# Minibinder variants against cyanobacterial ribosomal protein S18-alanine N-acetyltransferase

The target is ribosomal protein S18-alanine N-acetyltransferase from Cyanobacteriota.

Target sequence: MISLELKLQLLTSKDLSAILELDQACFGGLWTMEGYQRELGSPNSDLIGLFSSISQTKLLGMGCFWSILEEAHITILAVHPQYHRQGLGQALLYSLLQTASDRGLERATLEVRTSNLAAISLYQKFGFKTAGRRRRYYQDNGEDALILWRSDLQQPQFQATLTDWHIKVSQQLSKYSWQLLG

Starting binder: MSKTKSERLFDKVKEIMKEYDPDAFSKRLFRYLKEAYEEGDDKEVVFYSYALGLYIGRYKEVEEIVEQ

None of these binders has been made or assayed, so every structure and binding effect is a prediction.

## F47I

Binder Phe47, in helix 3, rests against the target's strand residues Ile68 and His73. When you put F47I into the binder, predicted affinity falls sharply, and the starting design remains the current lead. The variant cannot be placed reliably on the target, so there are no new contacts to read. Isoleucine is still hydrophobic, which suggests that this spot needs the flat ring too.

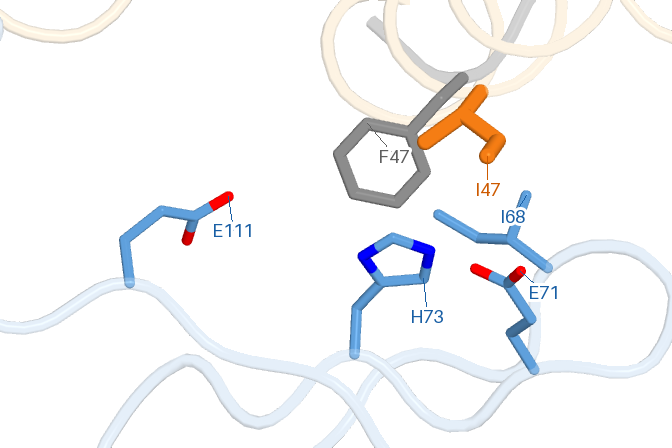
F47I near target Ile68 and His73, with the old side chain in gray, the new one in orange and target residues in blue. In every panel, a dashed line is a polar contact in that particular model; the text counts only contacts that most of the models share.

## R31L

In helix 2, binder Arg31 hydrogen-bonds to the target backbone at Arg136 and Tyr137 and touches Gln139. With R31L in place, the target is predicted to be engaged less well than by the current lead, so arginine stays. No trustworthy binding geometry emerges. A plausible reading is that a nonpolar side chain is a poor neighbor for this loop's exposed backbone.

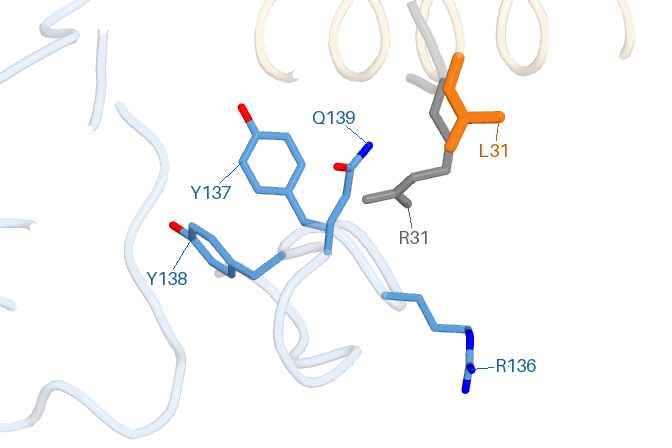
R31L beside the target stretch from Arg136 to Gln139.

## Y32N

Binder Tyr32, also in helix 2, lies against target Arg134 and Tyr137 and hydrogen-bonds to the backbone from Arg135 to Tyr137. Given Y32N, affinity is expected to increase, and this variant becomes the current lead.

Asn32 both touches and hydrogen-bonds to target Arg134 and Tyr137. Binder Phe25 now reaches target Thr75, and binder Arg28 reaches target Tyr138. The salt bridge to target Arg134 passes from binder Glu44 to Glu35, while binder Arg31 leaves target Gln139. The smaller side chain may let helix 2 settle more snugly.

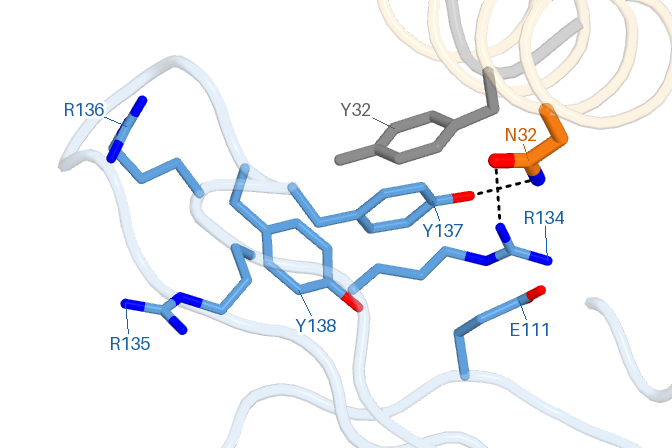
Y32N with target Arg134, Arg135, Arg136 and Tyr137.

## Y48W

In the current lead, binder Tyr48 on helix 3 hydrogen-bonds to target Arg134. The Y48W variant's affinity is estimated to be much higher, so Y32N/Y48W is carried forward.

Trp48 trades that bond for packing against target His73. Binder Val46 loses touch with target Leu69, as does binder Leu54 with target Ile68. The broad indole presumably buries enough surface to outweigh those losses.

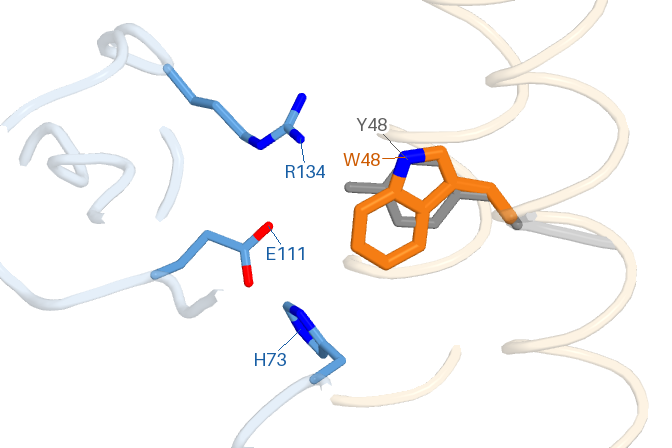
Y48W with target His73, Glu111 and Arg134.

## R28Y

Binder Arg28, in helix 2, lies along target Tyr137 and Tyr138. Where R28Y is made, computed affinity drops steeply, and the current lead is unchanged.

Tyr28 touches and hydrogen-bonds to target Tyr137 but misses Tyr138. Binder Phe25 loses target Thr75, and binder Arg31 shifts its backbone bonding from target Arg135 and Arg136 to Tyr137. New contacts, including a salt bridge from binder Glu44 to target Arg134, apparently cannot make up for a less favorable seating of helix 2.

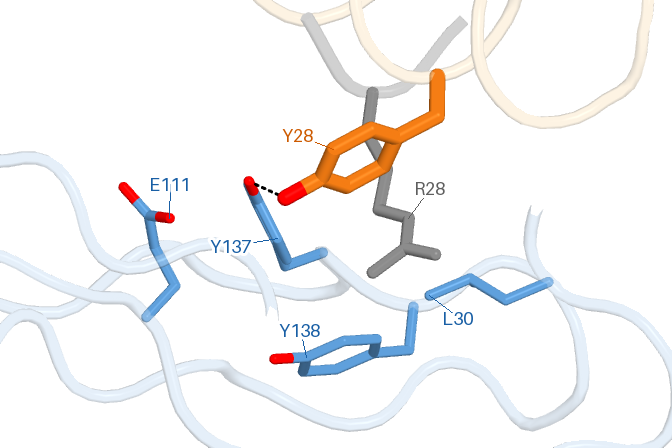
R28Y with target Leu30, Glu111, Tyr137 and Tyr138.

## R28F

This swap replaces the same binder arginine, next to target Tyr137 and Tyr138, with a ring that has no hydroxyl. When you put in R28F, modelled affinity falls far below that of the current lead, which keeps Arg28.

Phe28 holds only target Tyr137. Despite gains elsewhere, such as a hydrogen bond from binder Tyr20 to target Arg38, the binder again loses its contacts with target Thr75 and the Arg135 and Arg136 backbone. Both rings probably lack the flexible reach and charge that suit arginine to a pair of tyrosines.

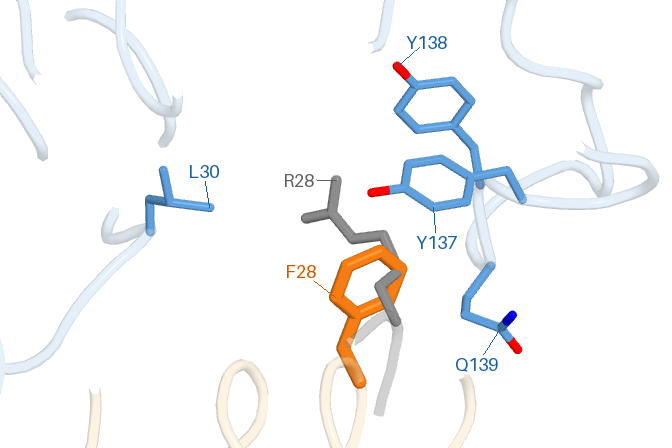
R28F with target Tyr137, Tyr138 and Gln139.

## W48E

Binder Trp48 sits against target His73. With W48E in place, predicted binding is weaker than for the current lead, and the swap is dropped. Binder Glu48 and Glu44 both form salt bridges with target Arg134, but position 48 leaves His73 and binder Phe25 leaves target Thr75. Ion pairs carry a cost for shedding water and seem a poor substitute for the indole.

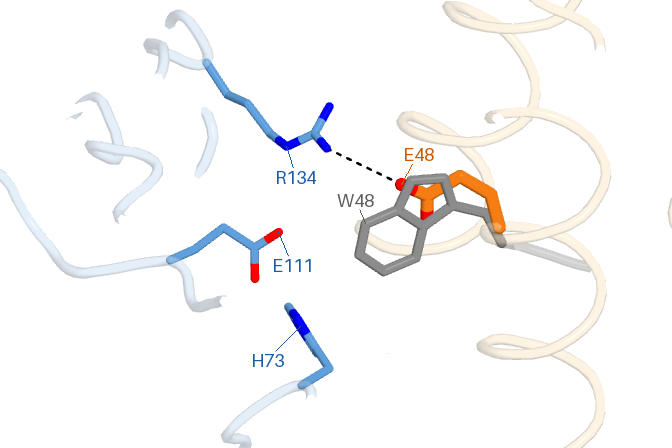
W48E near target His73, Glu111 and Arg134.

## A51V

Binder Ala51 points its methyl group from helix 3 at target Trp66. In the event of A51V, affinity is expected to decrease greatly, so the current lead stands. The model finds no dependable arrangement for this complex. Most likely there is no room for a branched side chain so close to the target's ring.

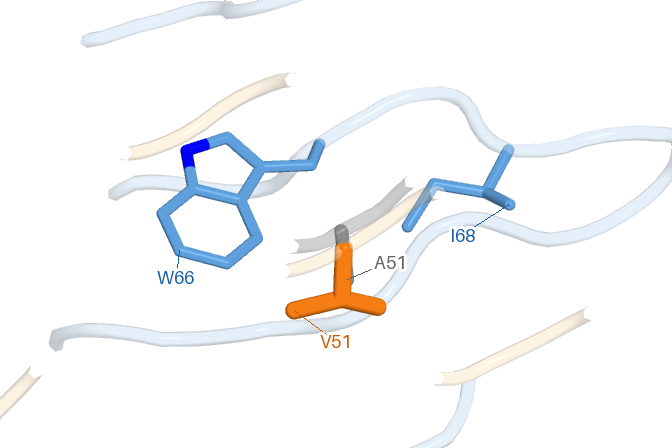
A51V beside target Trp66 and Ile68.

## L54S

Further along helix 3, binder Leu54 contacts target Asn44 and Trp66. The L54S variant's affinity is estimated to be lower than that of the current lead, so leucine stays. Ser54 hydrogen-bonds to Asn44 but no longer covers Trp66, and binder Lys43 ends up near the similarly charged target Arg107. Lost hydrophobic contact is the likely cost, perhaps with some repulsion added.

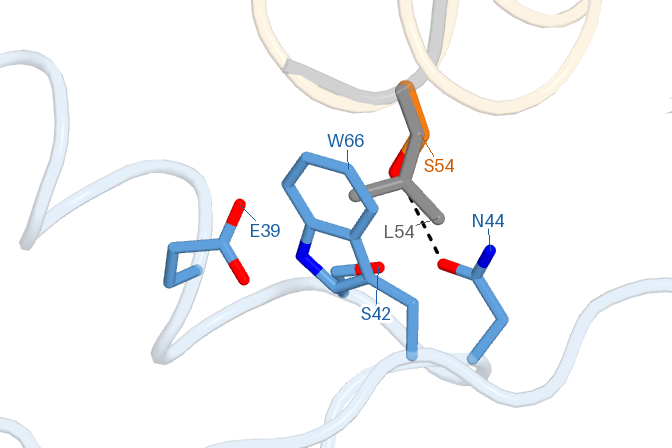
L54S with target Glu39, Ser42, Asn44 and Trp66.

## F47R

Binder Phe47 now nestles among target Ile68, Leu69, Glu71 and His73. Where F47R is made, predicted affinity plunges, and the current lead is retained. You might picture arginine pairing with Glu71, but the placement is too uncertain to say. As with isoleucine, losing the ring from a partly hydrophobic patch is the simplest explanation.

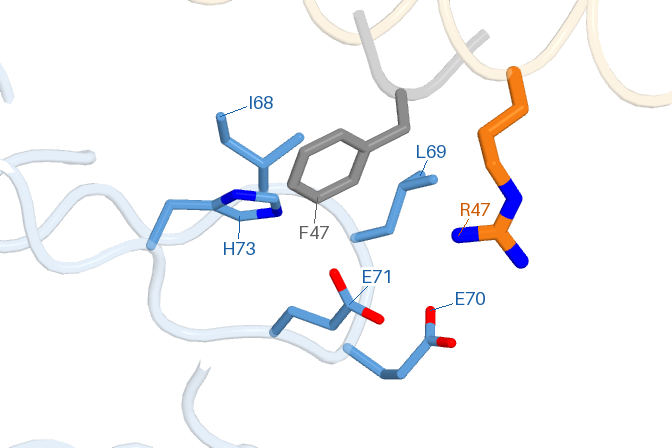
F47R with target Ile68, Leu69, Glu71 and His73.

## I56F

Binder Ile56, in helix 3, only grazes target Arg38. When you put I56F into the binder, computed affinity rises, making Y32N/Y48W/I56F the current lead. Phe56 also just brushes Arg38. Elsewhere, binder Val46 regains target Leu69, and binder Glu35 loses its salt bridge to target Arg134. These contacts don't clearly explain the gain.

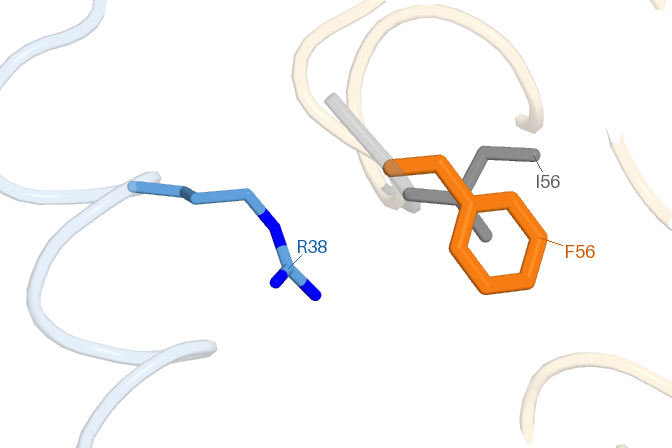
I56F beside target Arg38.

## L54I

In this lead, binder Leu54 touches target Ile68 as well as Asn44 and Trp66. With L54I in place, the target is predicted to be engaged about as well as by the current lead, which keeps leucine. Ile54 has the same partners, suggesting that hydrophobic bulk matters more here than where the side chain branches.

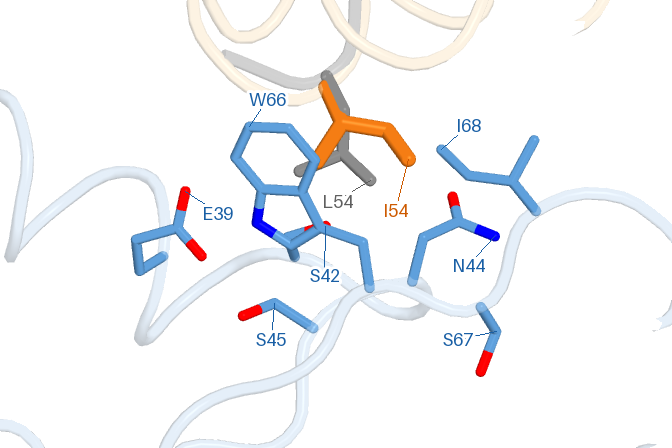
L54I with target Asn44, Trp66 and Ile68.

## L54K

This swap puts a charge where binder Leu54 meets target Asn44, Trp66 and Ile68. Given L54K, affinity is expected to decrease steeply, and the current lead stays.

Lys54 forms a salt bridge with target Glu39, hydrogen-bonds to Ser42 and Ser45, and lies against Asn44, Ser45 and Trp66. It gives up Ile68, however, and binder Tyr59 comes away from target Asn44. Partly burying a charge probably costs more than the new polar bonds return.

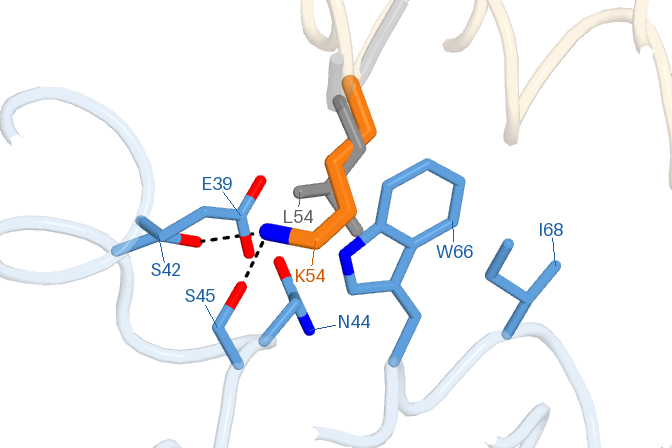
L54K with target Glu39, Ser42, Ser45 and Trp66.

## R31Q

Binder Arg31 currently hydrogen-bonds to the backbone of target Arg135 and Arg136 and leans on Tyr137. The R31Q variant's affinity is estimated to be close to that of the current lead, and the swap is not adopted. Gln31 makes only glancing contact with those residues, so arginine's bonds look dispensable. Taken with R31L, this suggests that polarity is what counts.

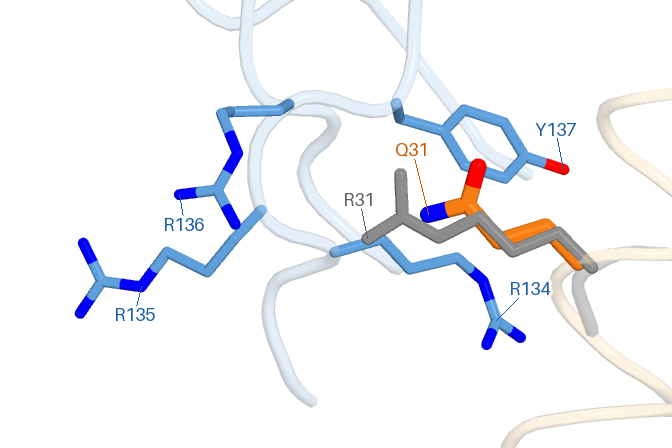
R31Q beside the target stretch from Arg134 to Tyr137.

## W48Q

Here a neutral amide replaces binder Trp48, the ring against target His73. Where W48Q is made, modelled affinity declines, so the current lead keeps tryptophan. Gln48 hardly reaches target Arg134, which picks up a salt bridge from binder Glu44. As with glutamate, the missing packing on His73 is the likely cause.

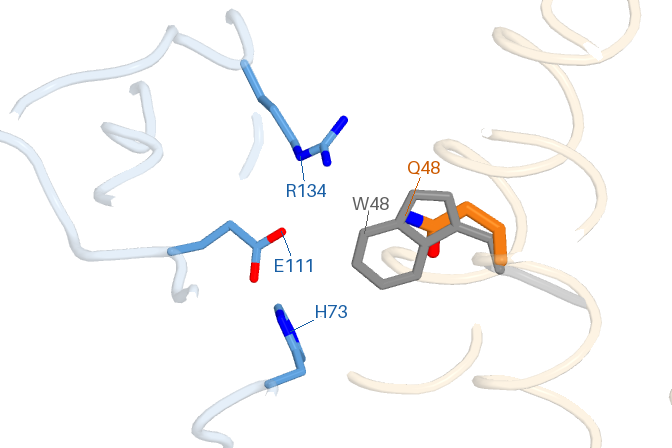
W48Q with target His73, Glu111 and Arg134.

## The best variant: Y32N/Y48W/I56F

The best design overall is Y32N/Y48W/I56F. It has a confidently modelled interface and is predicted to bind far better than the starting binder.

Final sequence: MSKTKSERLFDKVKEIMKEYDPDAFSKRLFRNLKEAYEEGDDKEVVFWSYALGLYFGRYKEVEEIVEQ

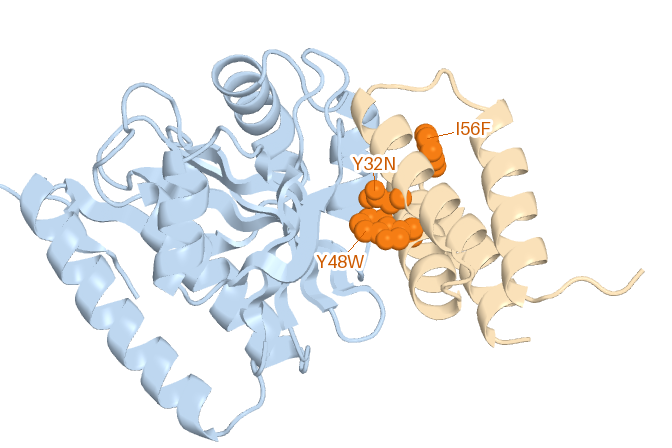
The whole final complex, with the target in pale blue, the binder in pale orange and the side chains that differ from the start as orange spheres.

## What this target wants from a binder

The predictions favor hydrophobic packing between binder helix 3 and the target's strand residues Trp66, Ile68 and His73. That means phenylalanine at binder position 47, tryptophan at 48, a small alanine at 51, and leucine or isoleucine at 54. Phenylalanine is preferred to isoleucine at 56, for unclear reasons. Binder Phe25, Tyr50 and Tyr55 also contact this face, though no swap tests them.

Along the target's Arg134 to Tyr138 stretch, the predictions favor polar side chains on binder helix 2: arginine at 28, arginine or glutamine at 31, and a compact asparagine at 32.

They argue against tyrosine or phenylalanine at binder position 28, leucine at 31, loss of the ring at 47, extra bulk at 51, and polar or charged replacements at 48 and 54. At those last two positions, a new hydrogen bond or salt bridge does not repay the lost packing in predicted affinity.